User: Which surface does the binder cover? The target is a bacterial four-helix bundle copper-binding protein: MADCIRTDHDCADSCHVAINFVARGSSHAKEAVRFCQTLCKACADECDKHEAQHCKACAEACRACEEACKQFLG

The starting minibinder is: MFSRYIFQLLVLALEAYNDGEYEVFRRVIEIAKRAVELDGESAEVRVERYLEYAEEVRRILEREGYEEGLKDLERLEEIAEELEESL

The two are predicted to dock like this:
Amino acid sequence: MADCIRTDHDCADSCHVAINFVARGSSHAKEAVRFCQTLCKACADECDKHEAQHCKACAEACRACEEACKQFLG
Amino acid sequence: MFSRYIFQLLVLALEAYNDGEYEVFRRVIEIAKRAVELDGESAEVRVERYLEYAEEVRRILEREGYEEGLKDLERLEEIAEELEESL
Repeated sequence: MADCIRTDHDCADSCHVAINFVARGSSHAKEAVRFCQTLCKACADECDKHEAQHCKACAEACRACEEACKQFLG
Repeated sequence: MFSRYIFQLLVLALEAYNDGEYEVFRRVIEIAKRAVELDGESAEVRVERYLEYAEEVRRILEREGYEEGLKDLERLEEIAEELEESL
């Protein structure tokens, strides 16, 4: 439970950075998106270990985010 | 959980980019930036803004005819409503 929350927080922070870099047109935007992809995968993997409704919802969101990042990076 | 809303906005923006809908991408990423900037606000203010942002995204999708984005928009709306119910 605590691991799911901590991982979600880490993933959210990386997504905030990715959003800011992409919005700004940073030359480092793809690096930020790759970091976000990595943390979304880790978050989804951790949240999948739990049956709580909020963990299932978190895992689904993180999986979608991981895939979107992957496709964006090409 | 507010993080799910941000994840869903980013998903919608990136998927629009991947589908070649660059105006949708541009406008939704700006909304995502505004959502991120609410980090210091109360839960009530964030939920009020999240509901408003979802309406703005719907208008963007309708204007651009980006039907592929409707599933992501519906999930975004569901998340905002769930957060509102939890206040």

Advisor: It covers a helical face rich in alanine and cysteine, including the target's Ile19 and Phe72, with Asp8 and Glu60 supplying charge. The binder's first two helices make most of the contact. All structures and binding effects here are predicted, not measured.

User: Each mutant builds on the best design so far, the incumbent. Does F7K give the target a stronger partner?

Advisor: Yes, a stronger one is predicted, and it becomes the incumbent. The binder's Phe7 lies against target Cys11, Ala12, Cys15, Ala61 and Cys62. Lysine keeps the cysteine contacts and adds a salt bridge to target Asp8, so its greasy stem and charged tip probably both help.

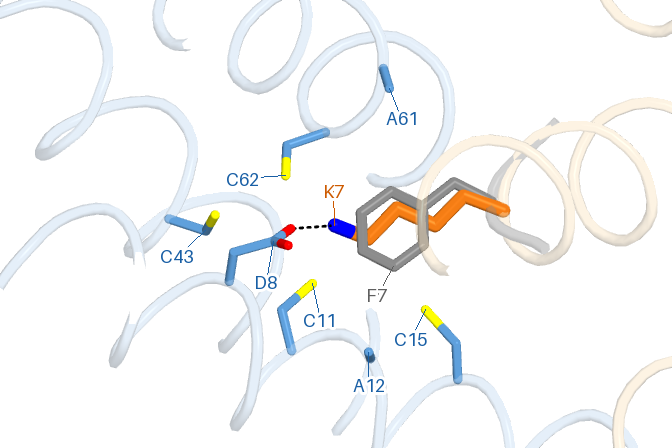
F7K near target Asp8 and Cys15, with the old side chain gray, the new one orange and target residues blue. The close-ups each come from a single predicted structure, whose polar contacts are dashed; only those that persist from model to model count as bonds in the text.

User: Rank K7F, N18G, E30R and K33R together against the incumbent.

Advisor: The incumbent is predicted to bind more strongly. Phe7 gives up the bridge to target Asp8, Gly18 loses hydrogen bonds to the target's backbone, and Arg33 sits near the like-charged target Arg24. Any of these could contribute.

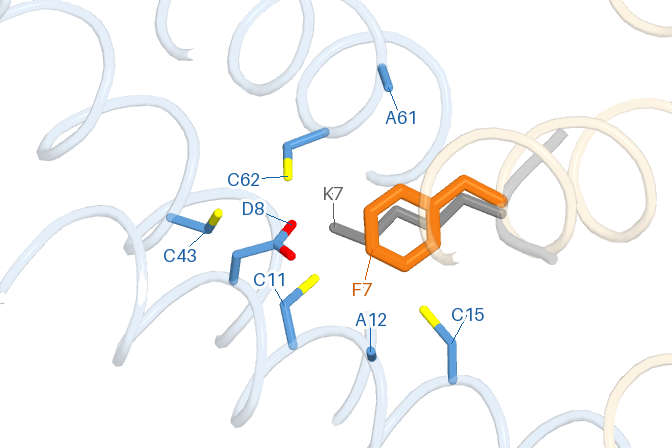
K7F near target Asp8, Cys11 and Cys15.

User: Is binding diminished with R4F, L10V, Y17I and F25H?

Advisor: Yes, greatly, in the prediction. Phe4 gains contacts, but the shorter Val10 no longer reaches target Cys15, and His25 only grazes target Val22. Thinner packing may outweigh the gain.

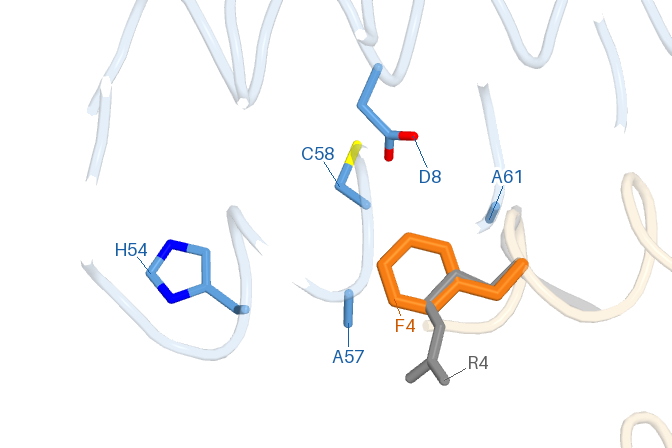
R4F near target Ala57, Cys58 and Ala61.

User: Give me a call on R4K, K7Q, L10P and I29V: keep, cut or indifferent?

Advisor: Cut; predicted binding worsens sharply. Gln7 lacks the salt bridge, and Val29 loses target Val22 and Ala23. Proline at 10 may also distort the binder's first helix.

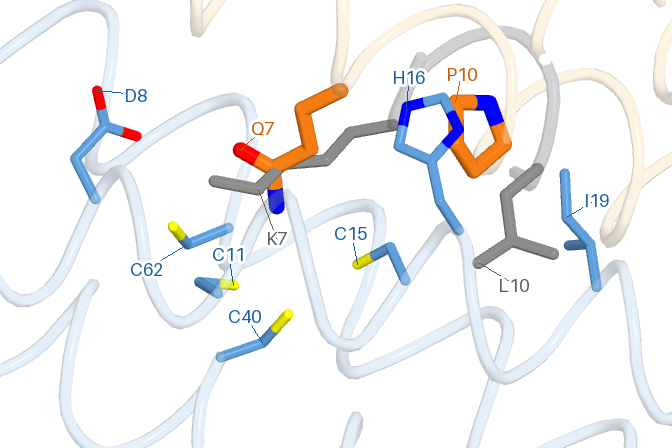
K7Q and L10P near target Asp8, Cys15 and Ile19.

User: After D39S, how well does this binder bind?

Advisor: About as well as before, by prediction, so the incumbent stays. Asp39 has no lasting target contact and serine merely brushes target His16, so little seems at stake.

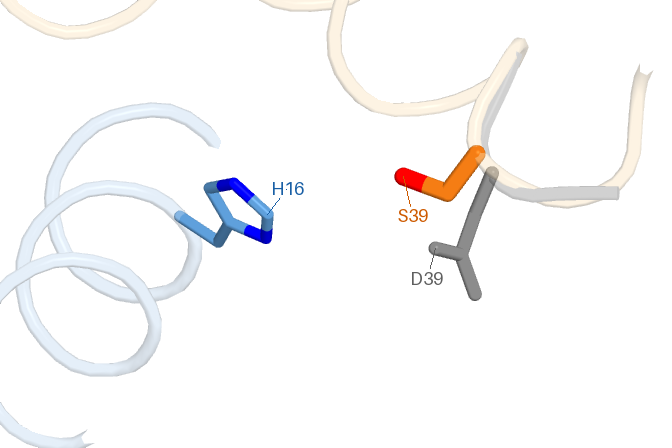
D39S near target His16.

User: Do I6T, Y17M, A32I and K33R make a stronger partner?

Advisor: No, a far weaker one is predicted, with no reliable placement on the target. In the incumbent, Tyr17 meets target Phe72 and Ala32 meets target Ile19. Isoleucine might crowd the latter spot, but the cause is unresolved.

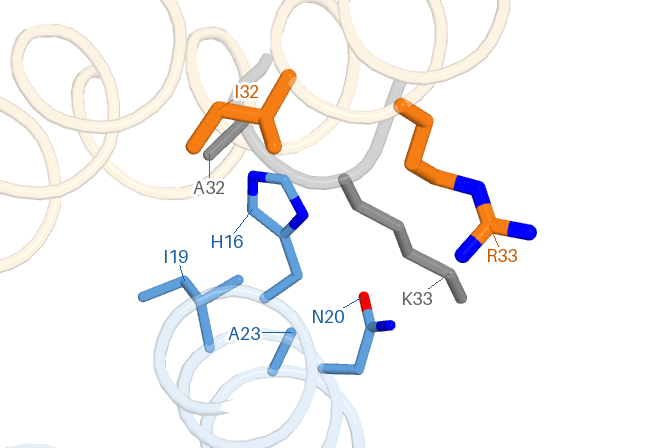
K33R and A32I near target Ile19, Asn20 and Ala23.

User: Which binds more strongly, the incumbent or a mutant with I6W, Y17F, F25L and E30K?

Advisor: The incumbent, by a wide predicted margin. Trp6 spreads across target Ala12, Cys15, His16 and Ile19, but Leu25 hardly reaches target Val22, and the binder's Ser3 and Val36 lose contacts. The large ring may displace its neighbors.

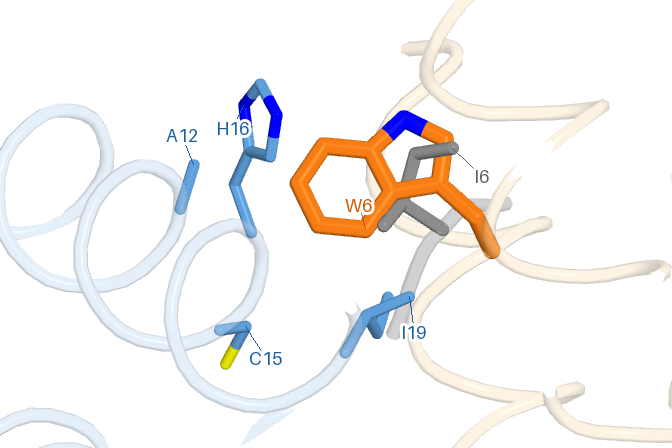
I6W near target Ala12, Cys15, His16 and Ile19.

User: Is binding diminished in the V11L mutant?

Advisor: Yes, predicted binding falls. Val11 rests on target Ala64, Cys65 and Ala68, whereas leucine keeps only Ala64. The longer side chain apparently fits this patch of small residues poorly.

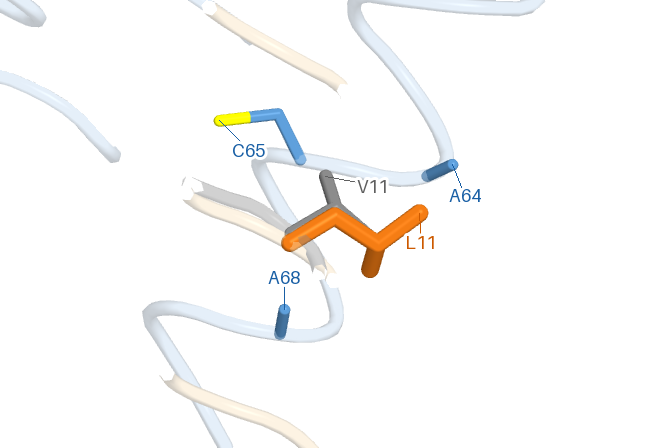
V11L near target Ala64, Cys65 and Ala68.

User: Keep, cut or indifferent on M1S, I6P, V11T and D39S?

Advisor: Keep; predicted binding improves, making this the incumbent. Pro6 settles against target His16, which isoleucine only skims. Thr11, shaped like valine, retains target Ala64 and Cys65, while Lys7 trades target Cys11 for Ala61 and Cys65. D39S is neutral alone, and no single substitution can claim the gain.

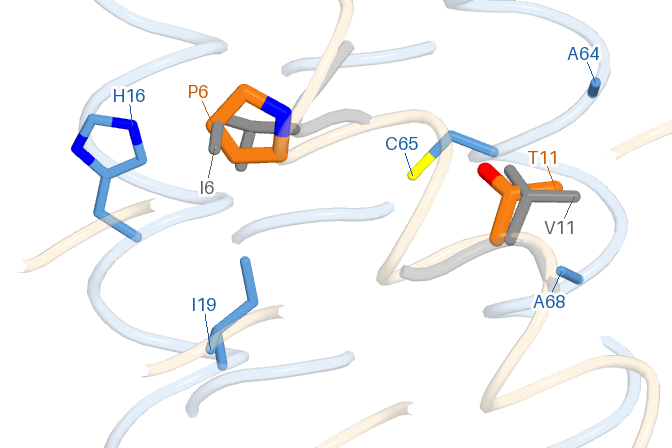
V11T and I6P near target His16, Ala64 and Cys65.

User: How well does it bind after I29W?

Advisor: Far less well, the prediction says. Tryptophan keeps isoleucine's contacts with target Ile19, Val22 and Ala23 and adds a hydrogen bond to the Ile19 backbone. However, the binder's Phe25 loses Val22, suggesting that the bulk disturbs nearby packing.

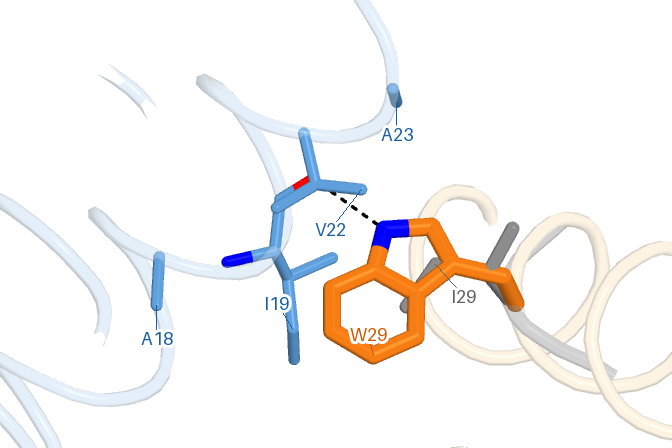
I29W near target Ile19, Val22 and Ala23.

User: Would R4S, K7M, T11S and K33F give the target a stronger partner?

Advisor: No, a much weaker one is expected. Met7 keeps lysine's packing but cannot pair with target Asp8, and Ser11, a methyl group short of threonine, scarcely meets its patch. Phe33's added contact with target Asn20 apparently cannot compensate.

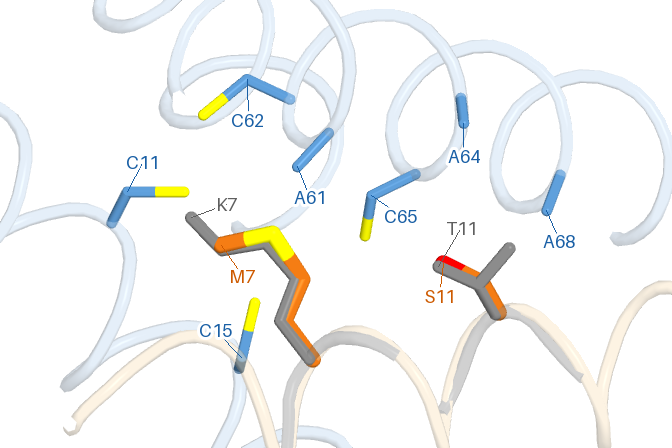
K7M and T11S near target Cys15, Ala64 and Cys65.

User: Rank S3K, P6R, L10V and F25Y, combined, against the incumbent.

Advisor: The incumbent is far ahead in predicted binding, and the mutant finds no dependable arrangement. All four sites normally touch the target, including Pro6 at His16 and Leu10 at Cys15 and Ile19, so the blame cannot be apportioned.

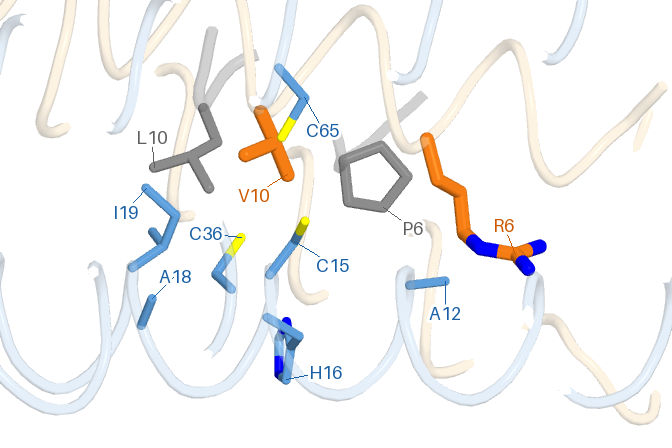
L10V and P6R near target Cys15, His16 and Ile19.

User: Does S3A diminish binding?

Advisor: No, predicted binding is undiminished, and the incumbent stands. Alanine drops serine's hydrogen bond to target Asp8 and just brushes target Ala12. That bond seems dispensable, perhaps because Lys7 also engages Asp8.

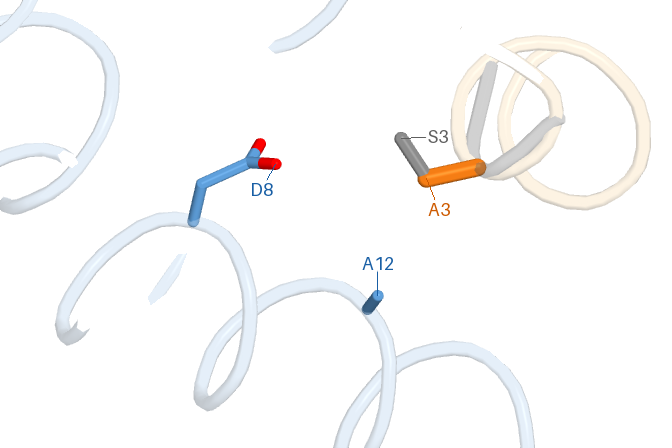
S3A near target Asp8 and Ala12.

User: What is your call on L14K?

Advisor: Cut; predicted binding collapses, and no trustworthy complex emerges. Leu14 nestles among target Ala68, Cys69 and Phe72. Lysine would probably bury a charge in that nonpolar patch without a partner.

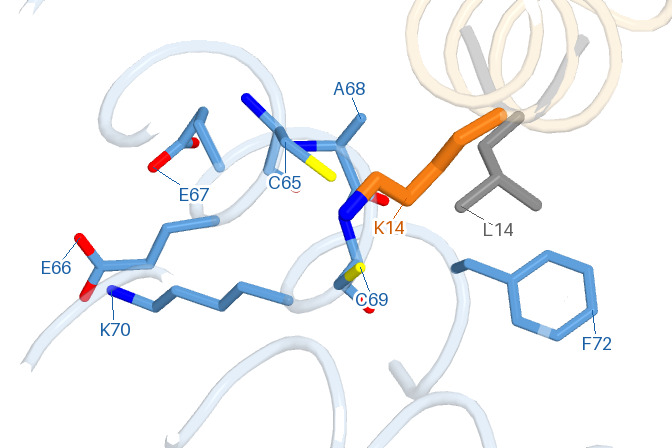
L14K laid onto the incumbent's pose, near target Ala68, Cys69 and Phe72.

User: After S1A, E15I, N18E and A32E, how well does it bind?

Advisor: Much less well, by prediction, with no convincing docked position. Glutamate lacks the amide with which Asn18 donates hydrogen bonds to the backbone of target Ala68 and Phe72, and Glu32 would put charge against target Ile19. Either could be costly.

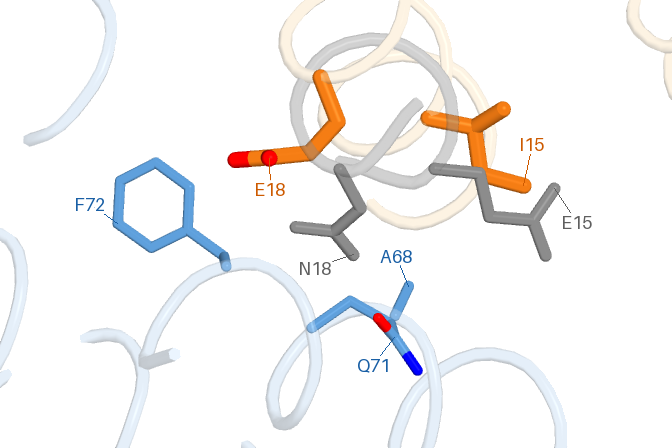
N18E and E15I near target Ala68, Gln71 and Phe72.

User: Do P6I, K7F, T11V and R75K yield a stronger partner?

Advisor: No, a weaker one is predicted. Ile6 loosens the contact with target His16, and Phe7 forfeits the bridge to target Asp8, consistent with the F7K result. Positions 11 and 75 barely change their contacts.

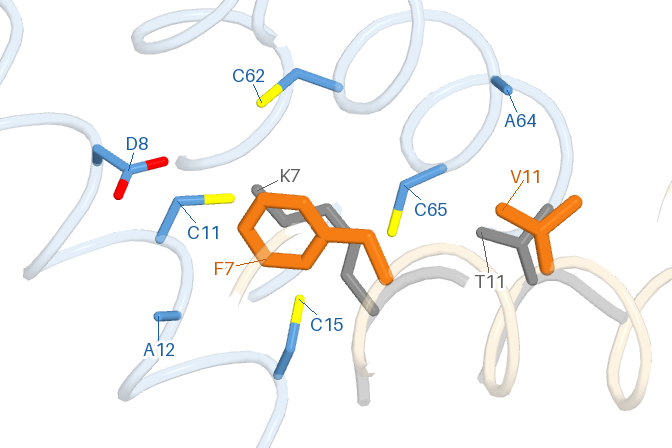
K7F and T11V near target Asp8, Cys15 and Ala64.

User: Rank S3R against the incumbent.

Advisor: They look equivalent in the prediction, so the incumbent remains. Arginine replaces serine's hydrogen bond with a salt bridge to target Asp8, and also reaches target His9 and Ala12. These extra contacts bring no evident gain, perhaps because water competes for them.

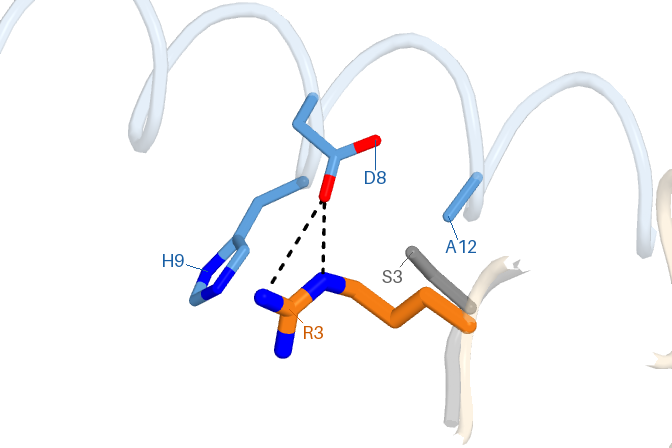
S3R near target Asp8, His9 and Ala12.

User: Is binding diminished by V36F?

Advisor: Yes, it is predicted to weaken. Phenylalanine keeps valine's contacts with target His16 and Ile19 and adds Ala12 and Cys15. The contacts do not explain the loss, though crowding is possible.

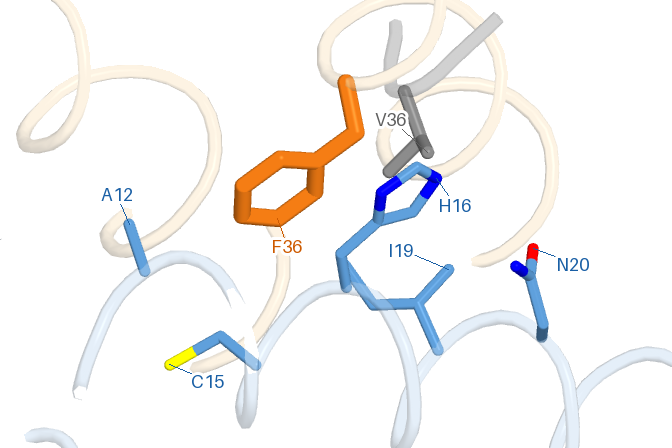
V36F near target Ala12, Cys15, His16 and Ile19.

User: Keep, cut or indifferent on Y17D?

Advisor: Cut; predicted binding drops steeply. Aspartate still touches target Phe72, but offers a small charged group in place of tyrosine's ring. The binder's Asn18 also loses both hydrogen bonds to the target's backbone, suggesting that tyrosine steadies this end of the interface.

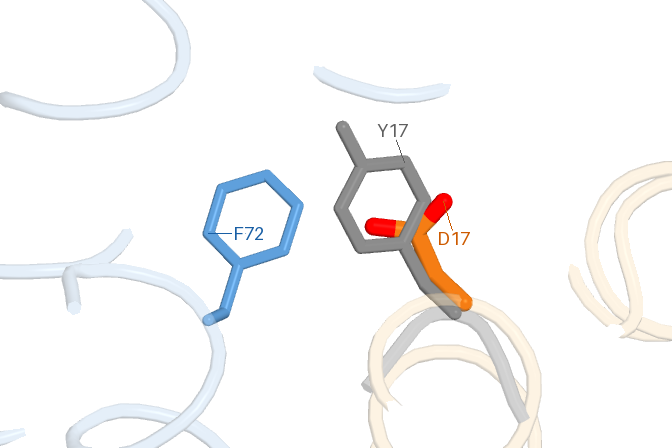
Y17D near target Phe72.

User: Which design comes out best, and what does this target want?

Advisor: The best carries F7K plus M1S, I6P, V11T and D39S, and is predicted to bind far better than the start: SFSRYPKQLLTLALEAYNDGEYEVFRRVIEIAKRAVELSGESAEVRVERYLEYAEEVRRILEREGYEEGLKDLERLEEIAEELEESL

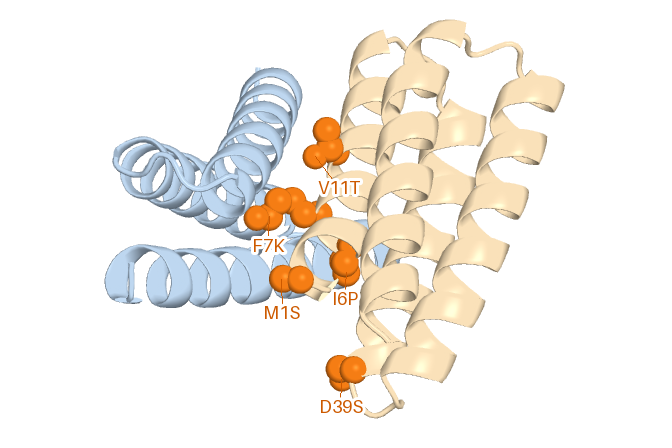
The final complex, with the target pale blue, the binder pale orange and side chains that differ from the start as orange spheres.

The predictions favor lysine at binder position 7, lying across the target's cysteines and pairing with Asp8. They favor a small branched residue, threonine or valine, at 11, and nonpolar Leu14 with aromatic Tyr17 against target Phe72. Around target Ile19, they prefer Ile29 and Val36 to larger rings.

The binder's Pro6, Leu10, Asn18, Phe25 and Ala32 also form the interface and seem worth retaining, though they are changed only in combinations. Positions 3 and 39 appear tolerant.

The predictions argue against charge at 14 or 17 and extra bulk at 11, 29 or 36. On this surface, a close fit appears to matter more than added contacts.